# Tuning a minibinder against a hemerythrin-like protein

The binder covers a helical face of a hemerythrin-like domain-containing protein from unclassified candidate division NC10. On this surface, phenylalanines, isoleucines, leucines and prolines lie among glutamines and charged side chains. All structures and effects on binding described here are computed predictions, not measurements.

Target sequence: MKQRKDGDQDLSENAQALLDALATTGRAVRLASLTGGLDDLTSQWARHVEEAEDVWFPRLVAGGPEADGPVGFCLAEHAALTARLAELAATRPTPEWLREAELLIGRLIQHLFIEARILQPLLVRTTSKAPALRANHPLQEKGKR

Starting binder, 85 residues: MSEAEKELKRLAEEFGVDWEGLRKYLEYYKKSPRNAKYFIKHLIITLKDFKKDPSPENVAAFKFFANLDKYADLAEEAEEEEEEE

Predicted complex (target, then binder):
């Protein structure tokens, strides 16, 4: 359980570093390093989304209805953030691009904080209580490893 | 209180969202004032999007943030249960 957070910790730290670079108004900010940082972040984000949606969100839902709202919200956030990261990657960096990237990275950091603050404690509780996982299993039987 | 925070308060009150519960959650971001700024901005955007266009996605986001203190309380209870075990 604690090892699942290692990847999210790296994601959160890299997002924070990129946000700090985007928010700096100094003249030394280089667009090439920002776009490279965004590419790295996008790869880490995709891995986070895959793990959360394939492994942890099904366990949350199986543990009871309390997580339905938070999981539904995070699924929508995953889709929205993924789409906007792709749009930025396809767009030429301009001053508007920089502002949009800053807002997007801030939203991504907020999303990771919500997962850590709200979903992660609920996930740990479901594992400790050993809920009936088969009740939520009708079409998915893998991804527990 | 910042202008963004005042706007968030007005919007929360307009929609019947418990401002004190929301403010309590915002205090958790105090270790990173920059992140709190972006959190406030996105909450304002969420409420305005819901007001302009209550699509299923915007309703879901509104409902989540309107109940954010409730979800935070549930998570805190889960942490306390684990610590007692």
């Amino acid at each position: 359980m604690k090892q699942r957070k290692d990847g999210d910790q790296d994601l959160s730290e890299n997002a924070q570093a990129l946000l700090d670079a985007l928010a700096t108004t100094g003249r030394a900010v280089r667009l090439a390093s920002l776009t490279g940082g965004l590419d790295d972040l996008t790869s880490q984000w995709a891995r986070h989304v895959e793990e959360a949606e394939d492994v942890w969100f099904p366990r949350l839902v199986a543990g009871g209805p309390e997580a339905d709202g938070p999981v539904g919200f995070c699924l929508a956030e995953h889709a929205a953030l993924t789409a906007r990261l792709a749009e930025l990657a396809a767009t030429r960096p301009t001053p508007e691009w920089l502002r949009e990237a800053e807002l997007l990275i801030g939203r991504l950091i907020q999303h990771l904080f919500i997962e850590a603050r709200i979903l992660q404690p609920l996930l740990v509780r479901t594992t400790s209580k050993a809920p009936a996982l088969r009740a939520n299993h009708p079409l998915q039987e893998k991804g527990k490893r | 209180m910042s202008e963004a925070e005042k706007e968030l308060k007005r919007l929360a009150e307009e929609f019947g969202v418990d401002w004190e519960g929301l403010r309590k959650y915002l205090e958790y971001y105090k270790k990173s004032p920059r992140n709190a700024k972006y959190f406030i901005k996105h909450l304002i955007i969420t409420l305005k999007d819901f007001k302009k266009d209550p699509s299923p996605e915007n309703v879901a986001a509104f409902k989540f943030f309107a109940n954010l203190d409730k979800y935070a309380d549930l998570a805190e209870e889960a942490e306390e249960e684990e610590e007692e075990e």

The binder's helix 2 meets target F113 and R117, while helix 3 lies across target L19 and the stretch from E102 to Q110. Helix 4 runs from target F73 and P70, over I114 and I118, to P121 and beyond. Each variant is built on and compared with the best design so far, called the baseline.

## 1. Y71R

With Y71R, computed binding goes down sharply. The tyrosine, in the binder's helix 4, rests against target P70 and I118, whereas the arginine variant cannot be placed reliably on the target. A charged group is probably a poor substitute for a ring on these nonpolar residues. The starting design remains the baseline.

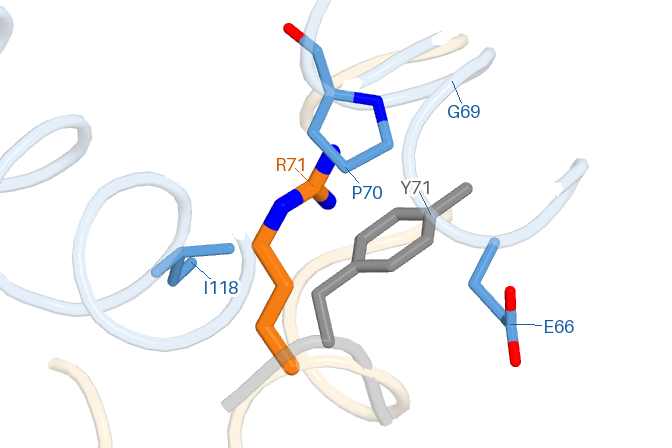
Y71R laid onto the earlier pose near target P70 and I118, with the old side chain gray, the new one orange and target residues blue. Throughout, dashed lines are the polar contacts of just the one model drawn; the text follows the consensus of the predictions, so the two can differ.

## 2. F64M

F64M ranks worse and is dropped. Binder F64, on helix 4, spans target P70, F73, I114 and I118, bridging neighbouring helices. Methionine keeps P70 and F73 but loses the isoleucines. Both side chains are hydrophobic, so the ring's breadth and rigidity seem to matter.

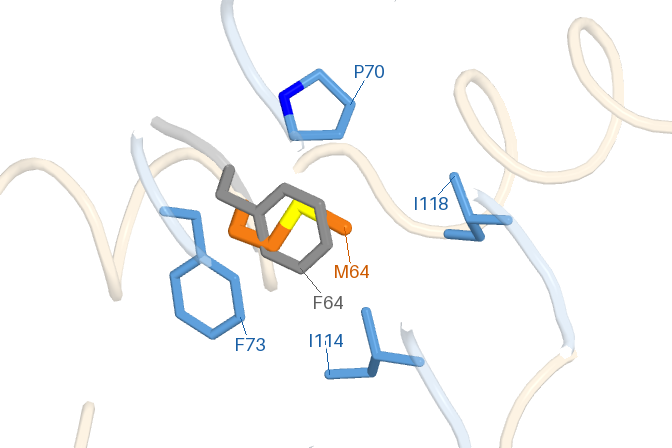
F64M among target P70, F73, I114 and I118.

## 3. Y38F

Y38F leaves computed binding about the same, and the baseline stands. On helix 3, either ring lies against target L19, E102 and G106, but phenylalanine lacks the hydroxyl that hydrogen-bonds to E102. That bond appears to add little, as often happens where water can satisfy the same groups.

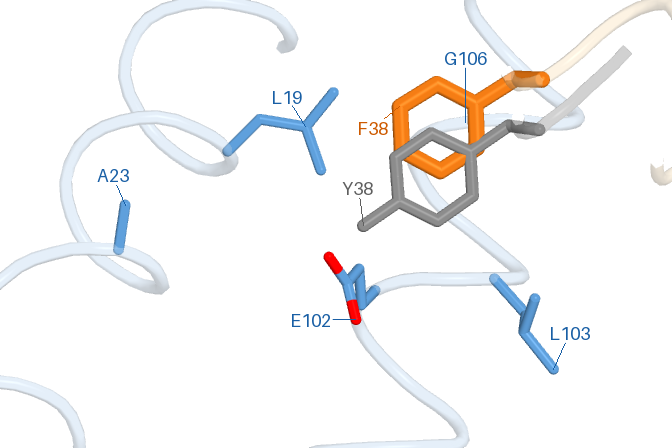
Y38F beside target L19, E102 and G106.

## 4. Y38L/A72T

The pair Y38L/A72T ranks better and becomes the baseline. Leucine keeps target L19 but gives up the tyrosine's contacts with E102 and G106. Binder position 72, on helix 4, only grazes target R117 and I118 as either residue. Elsewhere, binder E76 gains a salt bridge to target R117, and binder H42 loses its hydrogen bond to the backbone of target R107. Neither substitution is tested alone, so the gain belongs to the pair.

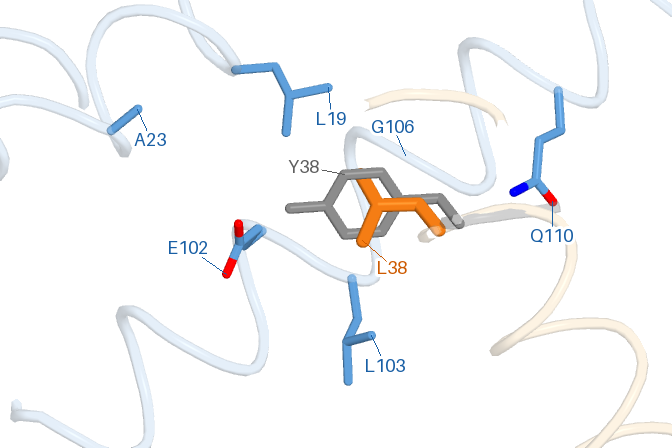
Y38L with target L19, E102, L103 and G106.

## 5. A75S

Computed binding goes down with A75S, which is not kept. The helix 4 alanine sits against target I118 and P121. Serine instead touches target R117 and hydrogen-bonds to its backbone, while the binder shifts and its E76 loses the salt bridge to R117. The new bond apparently does not repay the loss of a close nonpolar fit.

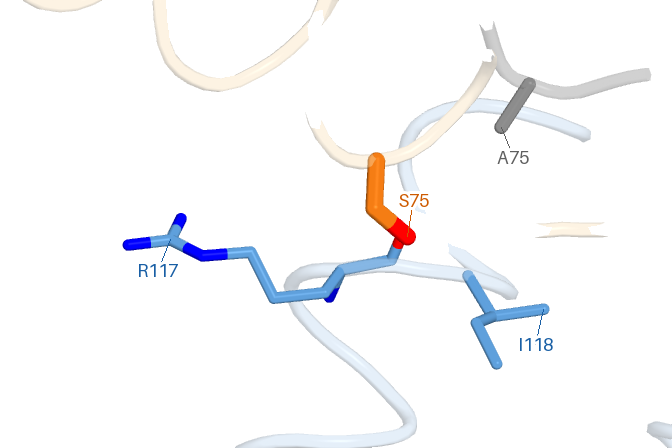
A75S near target R117 and I118, with the old binder laid onto the new pose.

## 6. A75E

A75E, at the same position, ranks far worse. Glutamate forms a salt bridge with target R117, but the contacts with I118 and P121 disappear, and binder Y28 and E76 lose their polar links to that arginine. Taken with the serine result, this suggests that the site favors a small nonpolar side chain. Alanine stays.

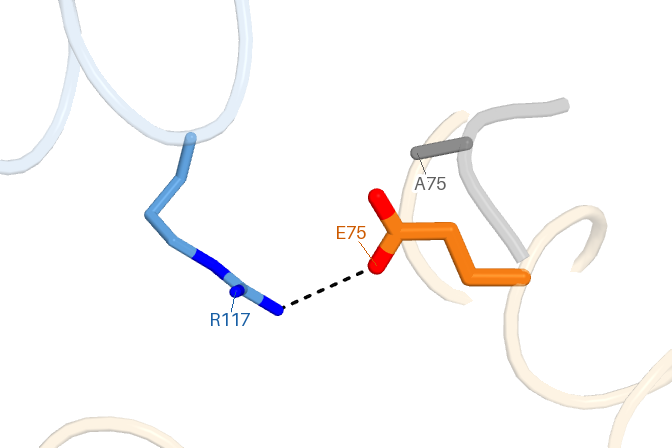
A75E and target R117, with the old binder superimposed on the new pose.

## 7. A78D

A78D brings a large fall in computed binding and is discarded. One turn further along helix 4, alanine touches target P121 and R125; aspartate retains only P121. Binder A75 also comes away from target I118, and binder L74 from target E66. A carboxylate is costly to strip of water, which may unsettle this closely seated stretch of helix.

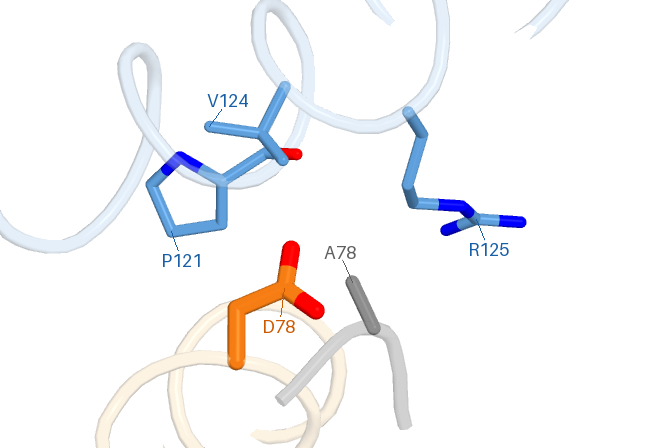
A78D near target P121, V124 and R125, with the old binder laid onto the new pose.

## 8. E77W/E82D

Together, E77W/E82D rank worse, so neither is kept. On helix 4, E77 only brushes target R125, while tryptophan reaches P121 and V124. Binder position 82 trades its contact with target V124 for a salt bridge to R117, and binder A75 loses target I118. The helix seems to settle into a less favorable position, though either substitution could be responsible.

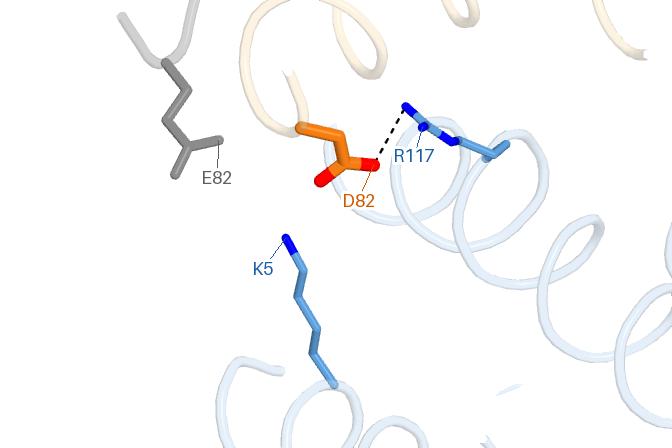
E82D with target K5 and R117, the old binder overlaid on the new pose.

## 9. F39G

F39G lowers computed binding, and phenylalanine stays. The helix 3 ring leans on target Q110, which glycine scarcely reaches. Binder Y25 gains a hydrogen bond to Q110, evidently too little to compensate. Both the lost surface and glycine's tendency to destabilize helices could contribute.

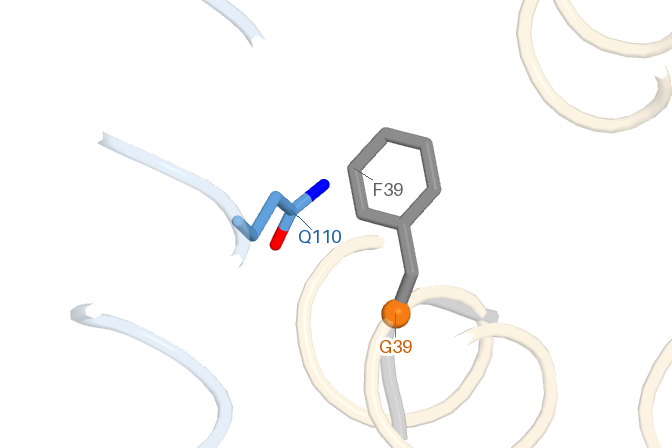
F39G next to target Q110.

## 10. L38H

The L38H variant ranks worse and is set aside. Histidine adds target E102 and G106 to leucine's contact with L19, while binder R34 loses its packing against L19. Tyrosine and phenylalanine reach the same residues as histidine, so a wider footprint is no guarantee of improvement. The polar imidazole may suit L19 less well than leucine does.

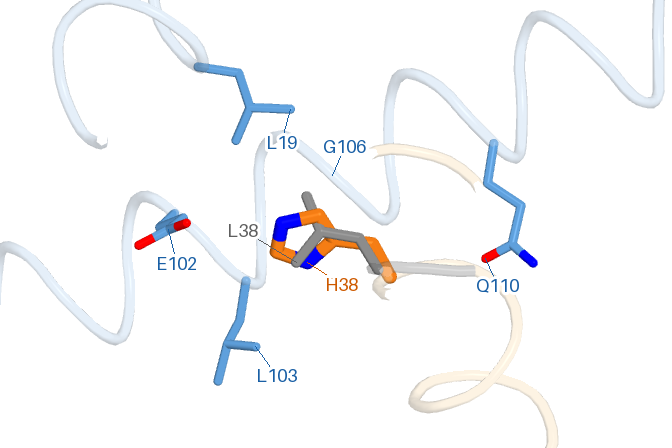
L38H facing target L19, E102 and G106.

## 11. H42N

Computed binding goes up with H42N, which joins Y38L/A72T in the baseline. Before the substitution, this helix 3 histidine lies against target R107 and Q110. Asparagine keeps R107 and hydrogen-bonds to the backbone of target L103. Binder L38 now reaches target G106, and binder E57 target A76, although binder Y28 and E76 lose polar links to target R117. The compact amide may let helix 3 sit more closely.

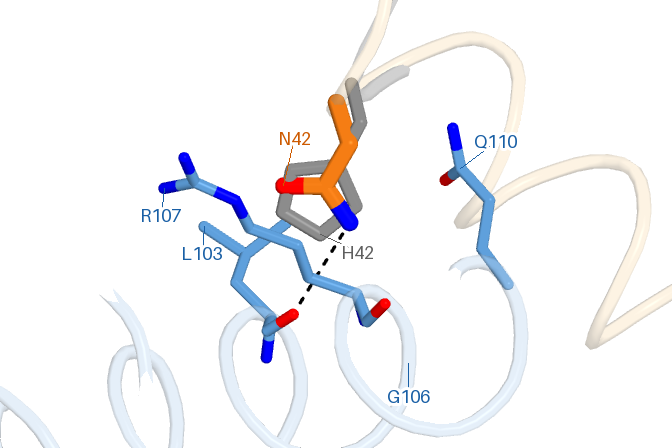
H42N among target L103, G106, R107 and Q110.

## 12. Y71R

On the updated baseline, Y71R again ranks far worse. Tyrosine still covers target P70 and I118, and the arginine variant again yields no trustworthy arrangement of the complex. The substitutions adopted since the start do not appear to make this ring dispensable, and it is retained.

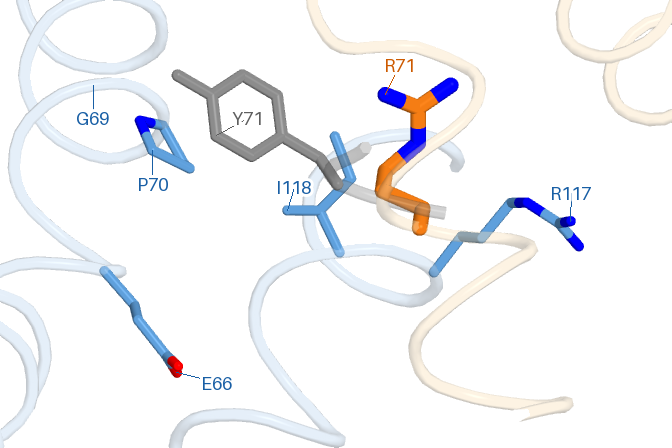
Y71R near target E66, P70, R117 and I118.

## 13. E57L/F64Y

E57L/F64Y sends computed binding far down and is rejected. In the baseline's helix 4, E57 touches target A76, and F64 fills the patch formed by target P70, F73, I114 and I118. The variant's placement is too uncertain for its contacts to be read. Burying a hydroxyl in that patch is a plausible cause, but its effect cannot be separated from that of E57L.

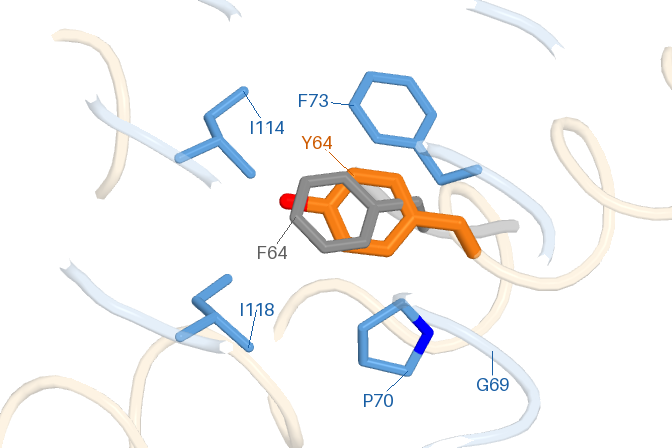
F64Y with target P70, F73, I114 and I118.

## 14. Y29E/E81M

Y29E/E81M ranks far worse, leaving the baseline as it is. Binder Y29, on helix 2, rests on target F113, whereas glutamate finds no lasting partner, and binder Y25 and Y28 lose F113 too. On helix 4, methionine gives up the salt bridge from E81 to target R125. Disruption of the aromatic cluster could explain much of the fall, although both substitutions remove an interaction.

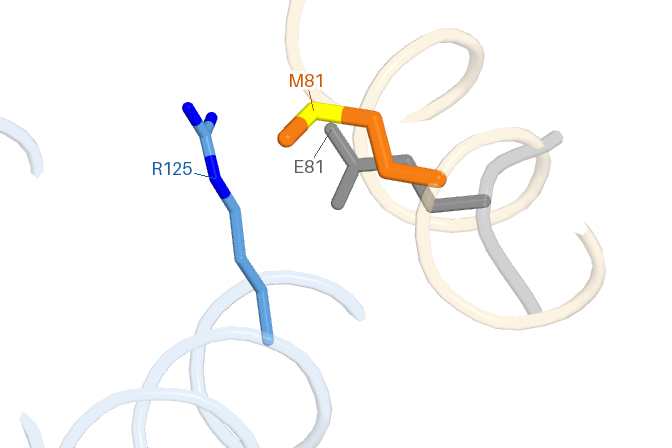
E81M beside target R125.

## 15. Y28V

The ranking hardly moves with Y28V, which is not adopted. Valine preserves this helix 2 position's contact with target F113 but loses R117, while binder L74 regains target E66. A smaller hydrophobic side chain seems sufficient here.

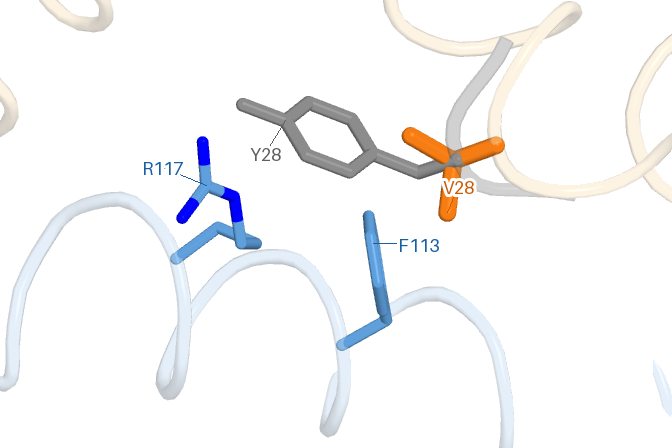
Y28V against target F113 and R117.

## 16. E81K

E81K ranks about level with the baseline, which is retained. Reversing the charge removes the salt bridge to target R125, and lysine makes no consistent contact, while binder Y28 regains a hydrogen bond to target R117. The salt bridge thus looks expendable. That points toward Y29E as the larger problem in variant 14, without proving it.

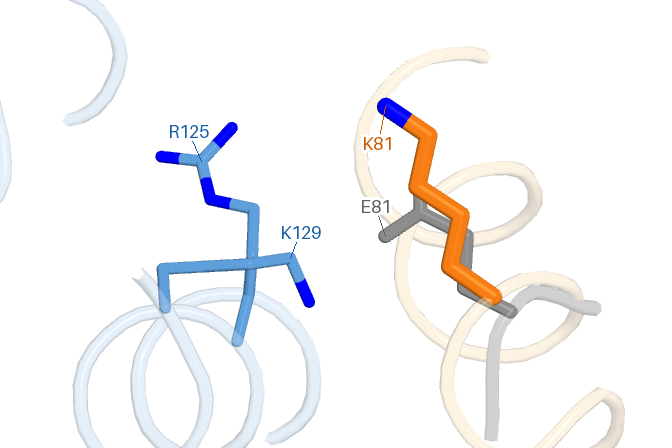
E81K near target R125 and K129.

## 17. E57W

With E57W, computed binding goes down, so glutamate stays. Where E57 touches only target A76, tryptophan also spreads over E77, A80, L81, R84 and R107 and hydrogen-bonds to E77. Binder R34 gains a salt bridge to target D20, and binder L38 loses target G106. These contacts, mostly gains, do not explain the result.

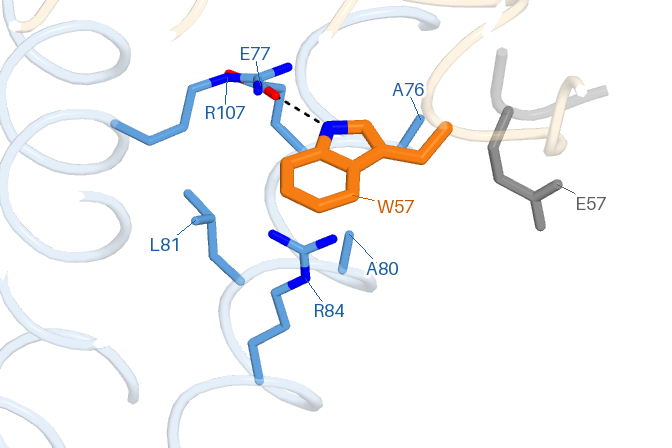
E57W with target A76, E77, A80, L81, R84 and R107.

## 18. A61L

A61L ranks better and is carried into the baseline. The helix 4 alanine reaches only target F73; leucine holds that contact and extends to target A76 and E77. Binder L74 also picks up target E66 and L122. Leucine probably fills spare room at the edge of the hydrophobic patch, and it is well suited to a helix.

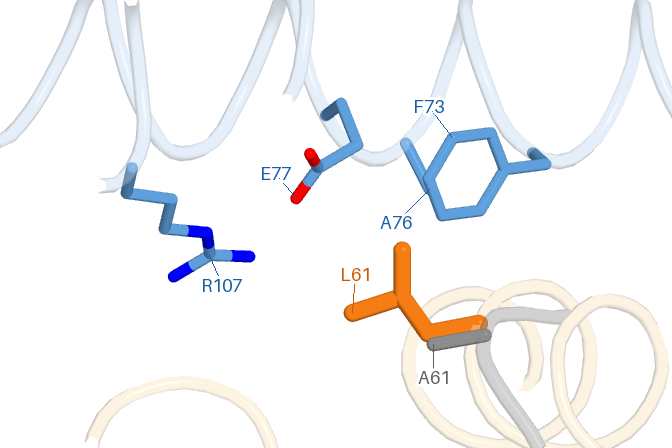
A61L beside target F73, A76 and E77.

## 19. K37D/A78E

Computed binding drops steeply with K37D/A78E, and the pair is discarded. Binder position 37, on helix 3, has no persistent target contact before or after. Glutamate at 78 keeps target P121 but loses R125, while binder K41, F65 and L74 lose target L103, I114 and E66, respectively. The resemblance to A78D suggests that an acid fits poorly at 78, though K37D may contribute.

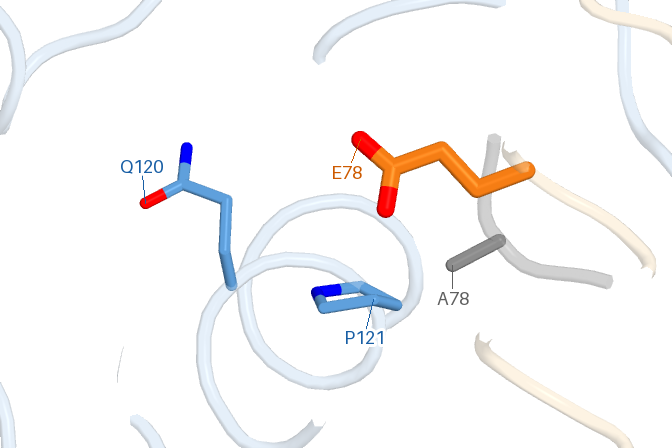
A78E near target Q120 and P121, with the old binder laid onto the new pose.

## What the predictions favor for this target

The best design is variant 18, which carries Y38L/H42N/A61L/A72T. It ranks far better than the start, and its interface is predicted with confidence.

Final binder: MSEAEKELKRLAEEFGVDWEGLRKYLEYYKKSPRNAKLFIKNLIITLKDFKKDPSPENVALFKFFANLDKYTDLAEEAEEEEEEE

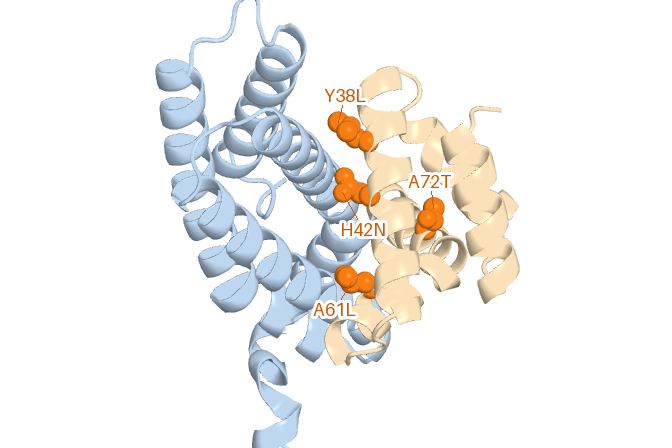
The whole final complex, with the target pale blue, the binder pale orange and side chains that differ from the start as orange spheres.

The predictions favor a nonpolar face on helix 4, with each side chain sized to its site. Binder F64 and Y71 lay aromatic rings over the patch formed by target P70, F73, I114 and I118, and leucine at 61 extends that cover toward target A76 and E77. Where the helix passes target P121, alanine is preferred at binder positions 75 and 78 over the polar and acidic replacements tried.

On helix 3, the favored residues are leucine at 38 against target L19, phenylalanine at 39 against target Q110, and asparagine at 42, bonded to the backbone of target L103. The leucine's advantage over tyrosine is seen only alongside T72. On helix 2, hydrophobic contact with target F113 appears worth preserving, including that of binder Y29, although valine serves at 28. Binder position 81 tolerates a charge reversal.

The substitutions to avoid are those that put charge on the nonpolar face, especially at binder positions 71, 75 and 78, or remove the rings at 39 and 64. Extra bulk or a new salt bridge does not by itself raise computed binding, and additions seem to help most when they leave the existing hydrophobic fit intact.